# Nanobody swaps against a SmpA/OmlA domain protein

The target is a lipoprotein SmpA/OmlA domain-containing protein from Gammaproteobacteria.

Target sequence: MKTVIAIICSLFVYQSAYANDASISDRVTALENRISELEDQLRDSIGKNRWKDDVLWQRVKKDMTSRSIKSLLGKPGRIEESIFTTWYYHPTSKLYAFVWFDEDKVLGWKGPE

Starting nanobody, numbered sequentially along the chain: QVQLQESGGGLVQAGGSLRLSCAASGITIKDNNVAWYRQTPGKQRERIAIITFQGNTSYVDSVKGRFTISRDDAKNTMYLQMNSLIPEDTAVYYCNLIVLRGGRFIQFWGRGTQVTVSS

A model of the two together, with the target as the first chain:
Amino acid sequence: MKTVIAIICSLFVYQSAYANDASISDRVTALENRISELEDQLRDSIGKNRWKDDVLWQRVKKDMTSRSIKSLLGKPGRIEESIFTTWYYHPTSKLYAFVWFDEDKVLGWKGPE
Amino acid sequence: QVQLQESGGGLVQAGGSLRLSCAASGITIKDNNVAWYRQTPGKQRERIAIITFQGNTSYVDSVKGRFTISRDDAKNTMYLQMNSLIPEDTAVYYCNLIVLRGGRFIQFWGRGTQVTVSS
């Protein structure tokens, strides 16, 4: 009788310890996921305004990839595929704030006014 | 009225050189992009070299290191220096003016000049 009670008590303490560890681990994972989500939201918000900063356009160079341009200037508002692939950042004008690519390499650009 | 006129084509031995010229009238090449295309019979015209109004250049791999595109905005003329020519370079060569107007790229073409490279 005493040996069975001791085994049951040991199992109960063991389960309680693992339950607490699992709960903490679940909460840490949830917080990490929320932090990652907030970081993505912040990055998207910052990226929407980068193309308006004239200083960033001074860093555009020939042969940069579209990935590098997206990191520097953010997502374009419109993409046209013709003689070149052209990324337009200005919401209404095609005269300003565009980058154009030849085979995924920057060949030319014009900043905001 | 826009006109582009190529010159400098002809027959040349393999390993030789040619310099193509393209004079523009009715439009200035300043502030515009300029390119050279070539076409062999039965194939689509391909862009082989471009120089932008900013002076950036791009070449197809088959001509890199052998061909050099340049421009003289004061003479309203573009050039293609073609060195180390091989029989595979035999084609009709076209100059091309690429104008950004109202946010669109508009192309003007020359009539073409024959380049023939003999072995």
């Amino acid at each position: 009788m005493k040996t069975v009670i001791a085994i049951i008590c040991s199992l109960f303490v063991y389960q309680s310890a693992y339950a607490n560890d699992a709960s903490i681990s679940d909460r840490v994972t949830a917080l990490e996921n929320r932090i990652s989500e907030l970081e993505d939201q912040l990055r998207d918000s910052i990226g929407k305004n980068r193309w308006k900063d004239d200083v960033l356009w001074q860093r555009v160079k020939k042969d940069m990839t579209s990935r590098s341009i997206k990191s520097l200037l953010g997502k374009p508002g419109r993409i046209e595929e013709s003689i070149f692939t052209t990324w337009y950042y200005h919401p209404t004008s095609k005269l300003y704030a565009f980058v154009w690519f030849d085979e995924d390499k920057v060949l030319g650009w014009k900043g905001p006014e | 009225q826009v006109q582009l006129q190529e010159s400098g084509g002809g027959l040349v031995q393999a390993g030789g050189s040619l310099r193509l010229s393209c004079a523009a009238s009715g439009i200035t090449i300043k502030d515009n992009n300029v390119a050279w295309y070539r076409q062999t019979p039965g194939k689509q015209r391909e862009r082989i070299a471009i120089i932008t109004f900013q002076g950036n250049t791009s070449y197809v791999d088959s001509v890199k290191g052998r061909f050099t595109i340049s421009r003289d905005d004061a003479k309203n003329t573009m050039y293609l220096q073609m060195n180390s020519l091989i029989p595979e370079d035999t084609a009709v060569y076209y100059c091309n003016l690429i104008v950004l107007r109202g946010g669109r790229f508009i192309q003007f073409w020359g009539r073409g000049t024959q380049v023939t490279v003999s072995s």

Every structure and binding effect described here is a computational prediction, not a measurement.

## Round 1: G103I

Note on G103I: predicted binding goes down. In the starting design, the backbone of this CDR3 glycine hydrogen-bonds to target Y88. The isoleucine variant cannot be placed reliably on the target, so its contacts are unknown, although a bulky hydrophobic group may suit this part of the loop poorly. The starting design remains the current lead.

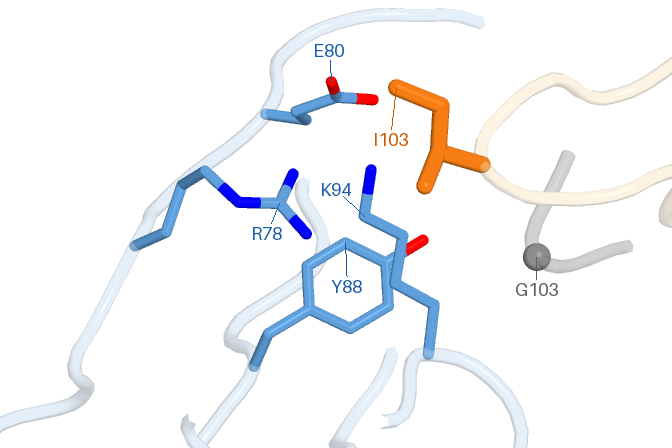
G103I beside target R78, E80, Y88 and K94, with the old side chain in gray, the new one in orange and target residues in blue. Throughout, dashed lines are the polar contacts of just the one model drawn; only those that persist from model to model count as bonds in the text.

## Round 2: Q54L and G103Y

Modelled engagement of the target by the Q54L/G103Y variant wanes sharply. In the current lead, Q54 in CDR2 hydrogen-bonds to the backbone of target W109, which a leucine side chain cannot do. Tyrosine again adds bulk at binder position 103. No dependable binding arrangement emerges and the effects cannot be separated, so both swaps are dropped.

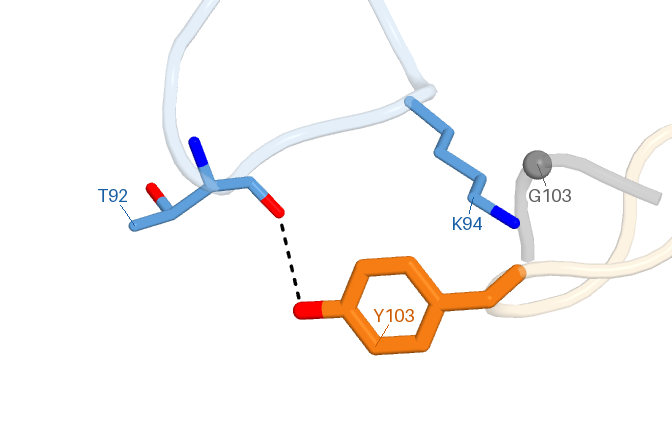
G103Y with target T92 and K94.

## Round 3: S58A and G102Y

After S58A and G102Y, the binder is predicted to bind much as before. S58 in CDR2 only grazes target D102 and L107, and alanine keeps just the faint L107 contact. In CDR3, position 102 brushes target K94 as either glycine or tyrosine. Neither swap makes or breaks a substantial contact, and neither is kept.

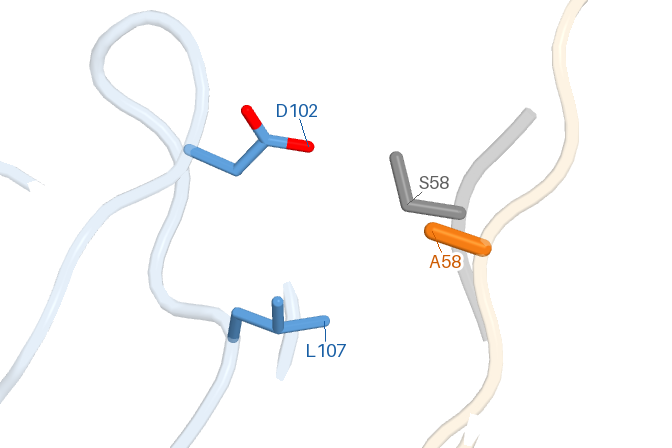
S58A with target D102 and L107.

## Round 4: Q107E

Q107E on the binder leaves computed binding about flat against the current lead. This CDR3 residue rests against target I83 as either amide or acid, which suggests that the contact depends more on shape than on charge. Binder I98 loses its contact with target F84 at no evident cost. Q107 stays.

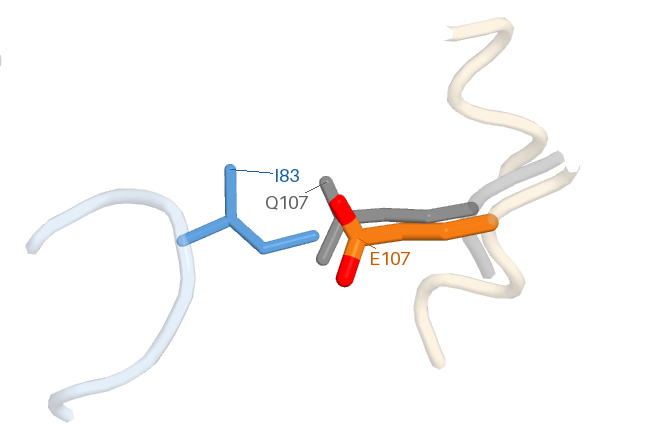
Q107E with target I83.

## Round 5: T52V

Note on T52V: predicted binding goes up by a large margin. T52 in CDR2 lies against target W100 and L107, and valine keeps those contacts while also reaching target F84. The swap replaces a hydroxyl with a methyl at nearly the same size, which probably suits this nonpolar patch better.

Nearby, binder Q54 gains packing against target G108, and binder N56 against target L107. Binder I98 loses target F84, and binder G103 loses its hydrogen bond to target Y88. The T52V design becomes the current lead.

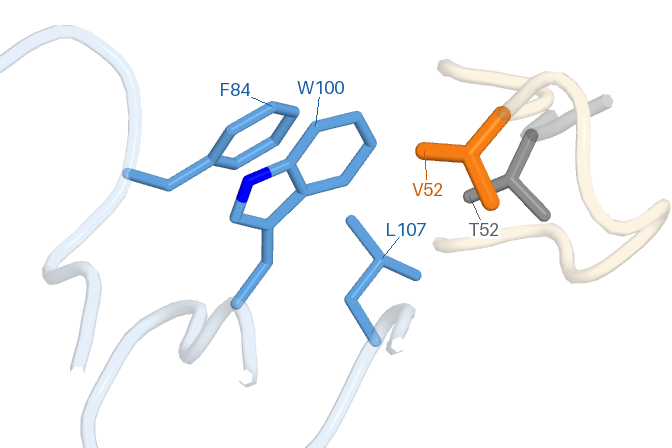
T52V with target F84, W100 and L107.

## Round 6: N33Y

Predicted engagement of the target by the N33Y variant falls steeply. This CDR1 position meets target W100 before and after the swap, but its surroundings shift. Binder V52, F53 and Q54 lose their packing against target F84, W100 and G108, respectively, while binder R47 and I98 pick up target F84. The larger ring plausibly crowds CDR2 out of position. N33 stays.

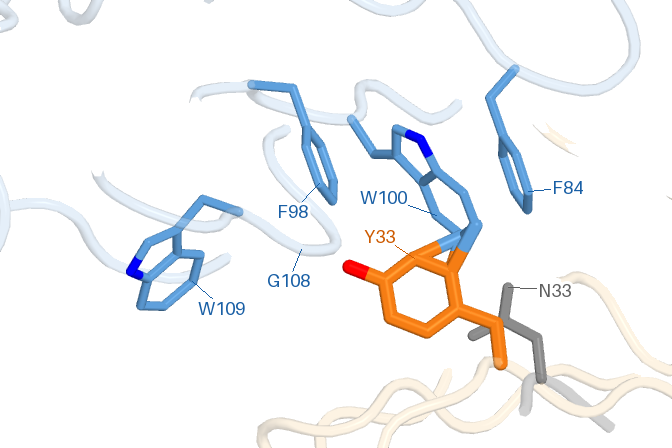
N33Y with target F84, F98, W100, G108 and W109.

## Round 7: L100Y

After L100Y, the binder is expected to hold the target about as well as before. In the current lead, L100 in CDR3 only skims target K94, L95 and W100. Tyrosine hydrogen-bonds to target Y88 and the K94 backbone, and lies against target F98 and W100. The contacts do not explain why this richer interface brings no gain. The swap is dropped.

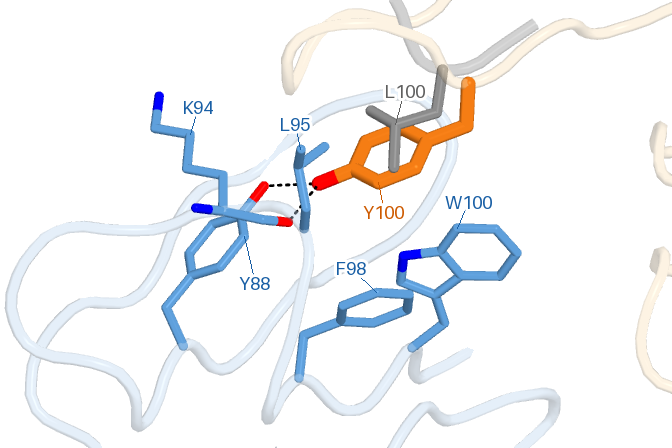
L100Y with target Y88, K94, L95, F98 and W100.

## Round 8: S58N and L100D

S58N and L100D on the binder move computed binding up against the current lead. Where S58 hardly reaches target D102 and L107, asparagine hydrogen-bonds to target K62 and D102 and packs against L107. Its amide can both accept and donate hydrogen bonds, a plausible match for a lysine beside an aspartate.

Binder D100 makes firmer contact with target W100 than leucine does, while binder V52 loses target F84. The gain cannot be assigned to either swap alone, and both enter the current lead.

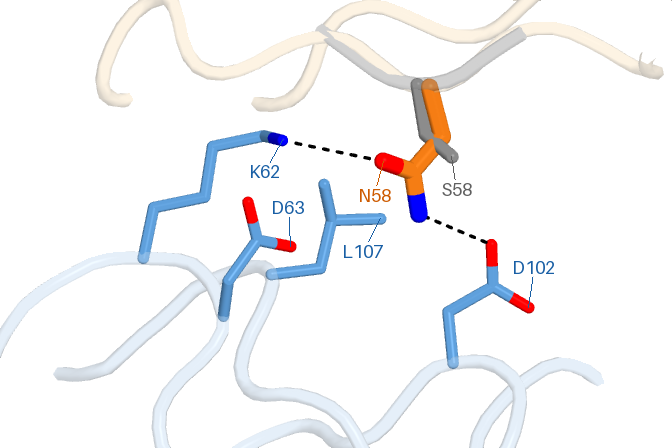
S58N with target K62, D63, D102 and L107.

## Round 9: F53L and F105L

Note on F53L with F105L: predicted binding goes down. F53 in CDR2 sits against the aromatic target residues F98 and W100, whereas leucine makes no lasting contact there. In CDR3, L105 keeps the contacts of F105 with target I83, F84 and W100. Losing the ring at position 53 is therefore the likelier cause, though that swap is not tested alone. Both phenylalanines stay.

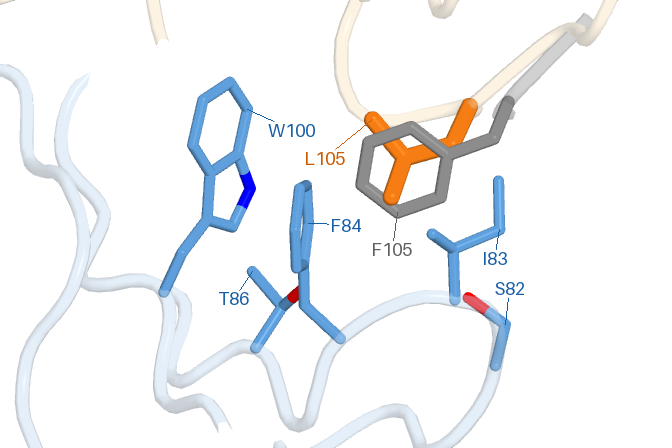
F105L with target S82, I83, F84, T86 and W100.

## Round 10: V52R and N58G

Modelled engagement of the target by the V52R/N58G variant weakens greatly, and its position on the target is uncertain. Arginine puts a long, charged chain where valine meets target W100 and L107. Glycine removes the amide that bonds to target K62 and D102. Either change could disrupt the fit of CDR2, and neither is kept.

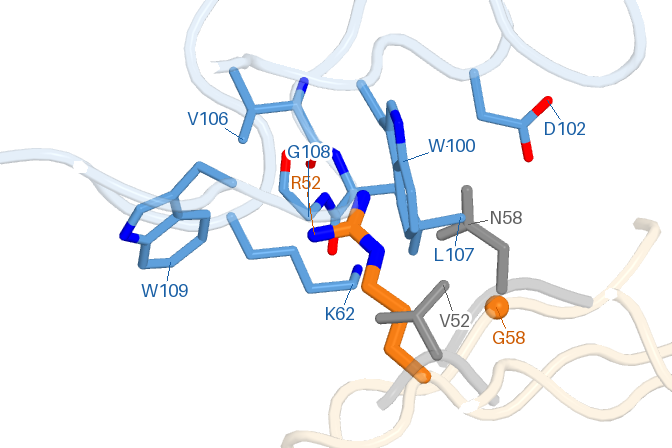
V52R and N58G laid onto the earlier design's pose, with target residues including K62, W100, D102 and L107.

## Round 11: N33V and D100G

After N33V and D100G, the binder is predicted to bind far more loosely. V33 still meets target W100, but G100 gives up the aspartate's contact with that residue and only brushes target L95. Binder F105 shifts from target I83 toward L95 and F98, and binder Q54 and N56 lose packing against target G108 and L107, respectively. Branching at position 33 or added flexibility at 100 may unsettle the loops. The current lead is unchanged.

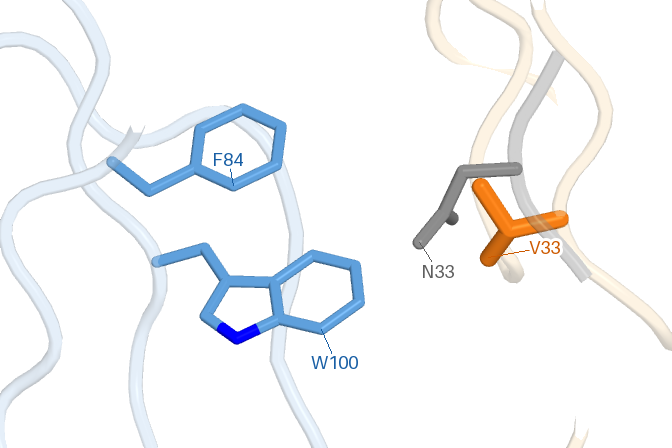
N33V with target F84 and W100.

## Round 12: I98P

I98P on the binder leaves predicted binding level with the current lead. Proline keeps this CDR3 position against target I83 despite constraining the backbone. Binder V52 regains target F84, binder Q54 trades packing against target W109 for W100, and binder I50 loses target L107. These shifts may offset one another. I98 stays.

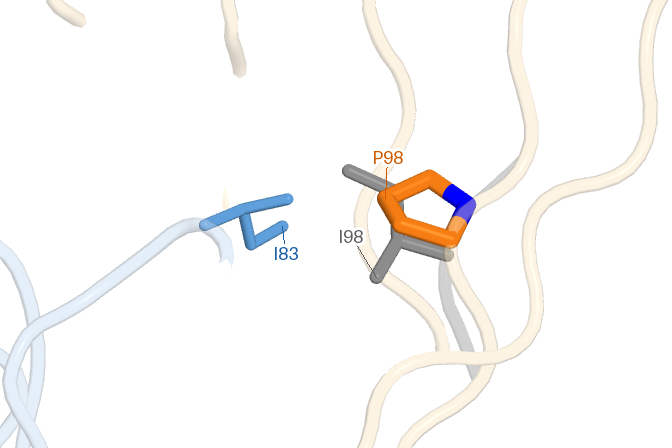
I98P with target I83.

## Round 13: Q54M

Note on Q54M: predicted binding goes up. Glutamine lies along target G108 and W109 and hydrogen-bonds to the W109 backbone. Methionine keeps the packing without the bond, and binder F105 gains contact with target S82. A flexible nonpolar chain may cover this strand at a lower cost in shedding water than an amide does. Q54M joins the current lead.

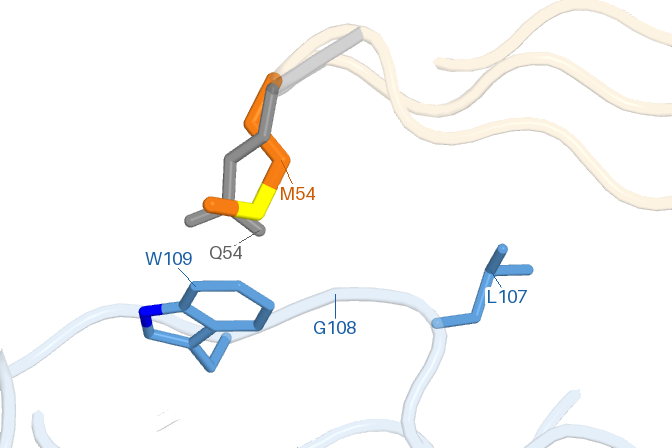
Q54M with target L107, G108 and W109.

## Round 14: V52M and N58M

Computed engagement of the target by the V52M/N58M variant drops sharply. M52 keeps target W100 and L107 and adds F84, while M58 touches target D102 and L107 but loses the hydrogen bonds to K62 and D102. Binder F53, N56 and I98 also lose packing against target F98, L107 and I83, respectively. Excess length at position 52 and lost polar pairing at 58 may both contribute. Both swaps are dropped.

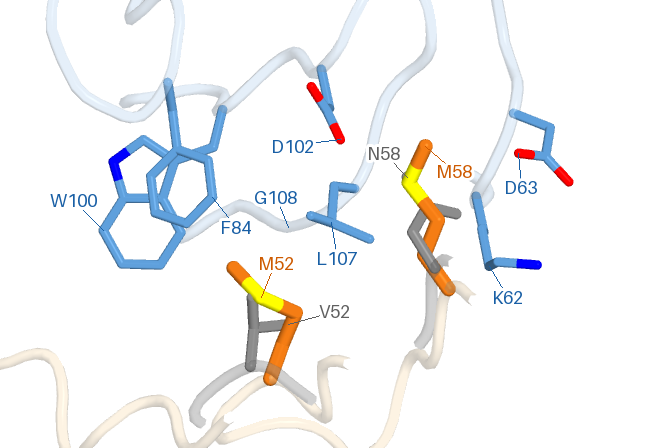
V52M and N58M with target residues including K62, F84, W100, D102 and L107.

## Round 15: V34M

After V34M, the binder is expected to bind about as before. Neither valine nor methionine at this CDR1 position makes a persistent contact with the target, which probably accounts for the lack of effect. V34 stays.

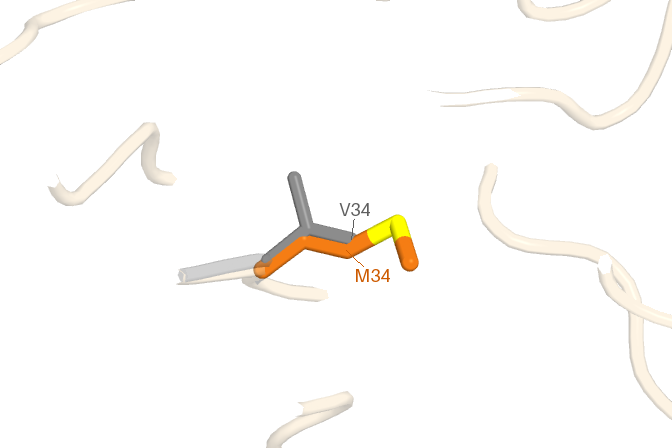
V34M, with no target residue close enough to be drawn.

## Round 16: T57I and Q107A

T57I and Q107A on the binder send predicted binding far below the current lead. T57 in CDR2 hydrogen-bonds to target K62 through its backbone, which isoleucine could in principle still do. Alanine removes most of the side chain that Q107 sets against target I83. The variant yields no trustworthy complex, so the cause is unresolved, and neither swap is kept.

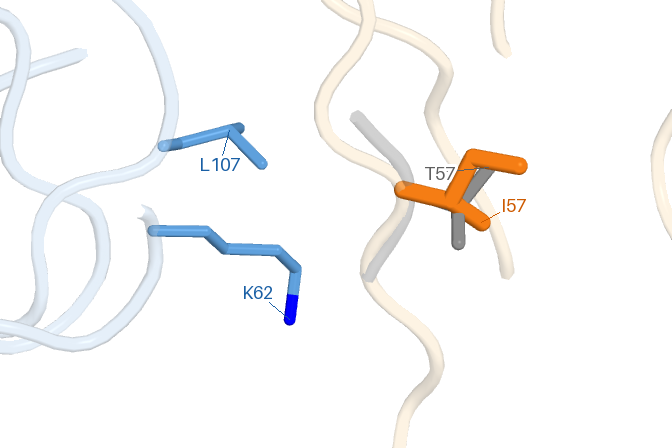
T57I laid onto the earlier design's pose, with target K62 and L107.

## Round 17: V52T

Note on V52T: predicted binding goes down. The restored threonine keeps target L107 but loses W100, while binder F53 loses target F98 and binder F105 loses target S82. This reversal agrees with round 5 and supports the inference that the patch prefers a methyl to a hydroxyl. V52 stays.

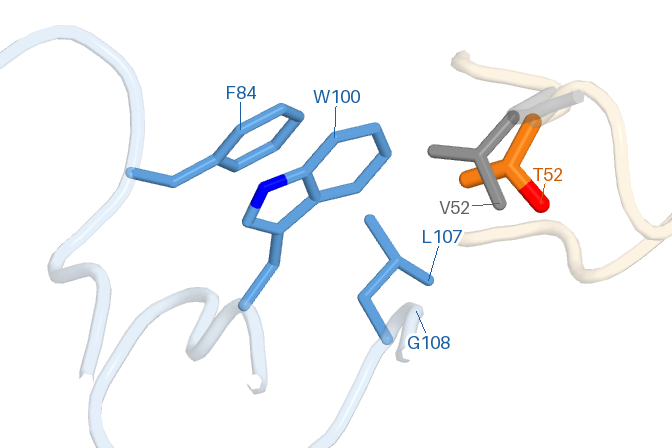
V52T with target F84, W100, L107 and G108.

## Round 18: G103E

Modelled engagement of the target by the G103E variant persists essentially unchanged. In the current lead, G103 only skirts target E80, Y88 and K94, and glutamate makes no stable contact. Glycine is thus not essential here. The contrast with round 1 may reflect the polar side chain, or the fact that the bond to target Y88 is already absent. The swap is not carried forward.

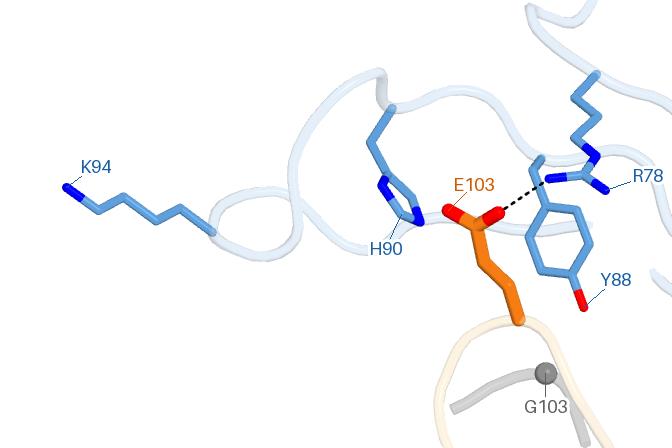
G103E with target R78, Y88, H90 and K94.

## T52V, Q54M, S58N and L100D together

The best design overall is the one from round 13, which carries these four swaps. It is predicted to bind far better than the starting nanobody, and its interface is modelled with confidence.

Final sequence: QVQLQESGGGLVQAGGSLRLSCAASGITIKDNNVAWYRQTPGKQRERIAIIVFMGNTNYVDSVKGRFTISRDDAKNTMYLQMNSLIPEDTAVYYCNLIVDRGGRFIQFWGRGTQVTVSS

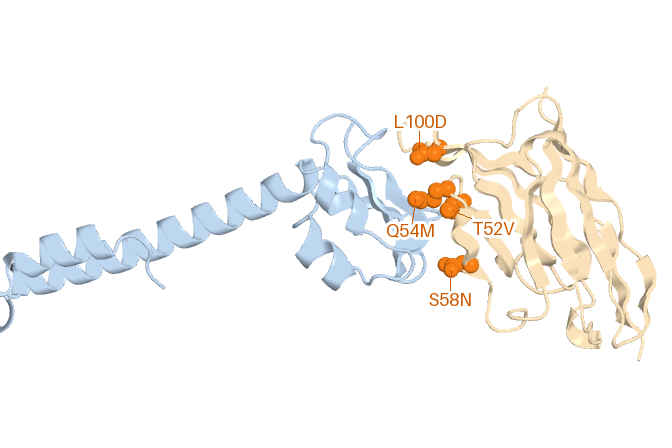
The whole final complex, with the target in pale blue, the binder in pale orange and the side chains that differ from the start as orange spheres.

## What this target wants from a binder

The predictions favor a CDR2 that fits closely over target F84, F98, W100 and L107. The clearest preference is for a compact nonpolar side chain at binder position 52, where valine beats threonine in both directions. Binder I50 and F53 extend this hydrophobic contact, and 53 probably needs its ring. At binder position 54, methionine is favored over glutamine along target G108 and W109.

At the charged edge of the site, the favored design uses polar partners. Framework R47 forms a salt bridge with target D102, and binder N58 bonds to target K62 and D102, although its benefit is seen only together with L100D. Binder N56 bonds to the backbone of target L107, and the backbone of binder T57 to target K62. From the other loops, binder N33, D100 and F105 meet target W100, while binder I98, F105 and Q107 cover target I83.

The predictions disfavor tyrosine at binder position 33 and, in the starting design, isoleucine at 103. They also disfavor long side chains at 52 combined with loss of N58, as well as the pairs Q54L/G103Y, F53L/F105L, N33V/D100G and T57I/Q107A. Extra contacts alone, as with L100Y, do not ensure better predicted binding, and the gains traceable to a single swap come from making CDR2 less polar at nearly constant size.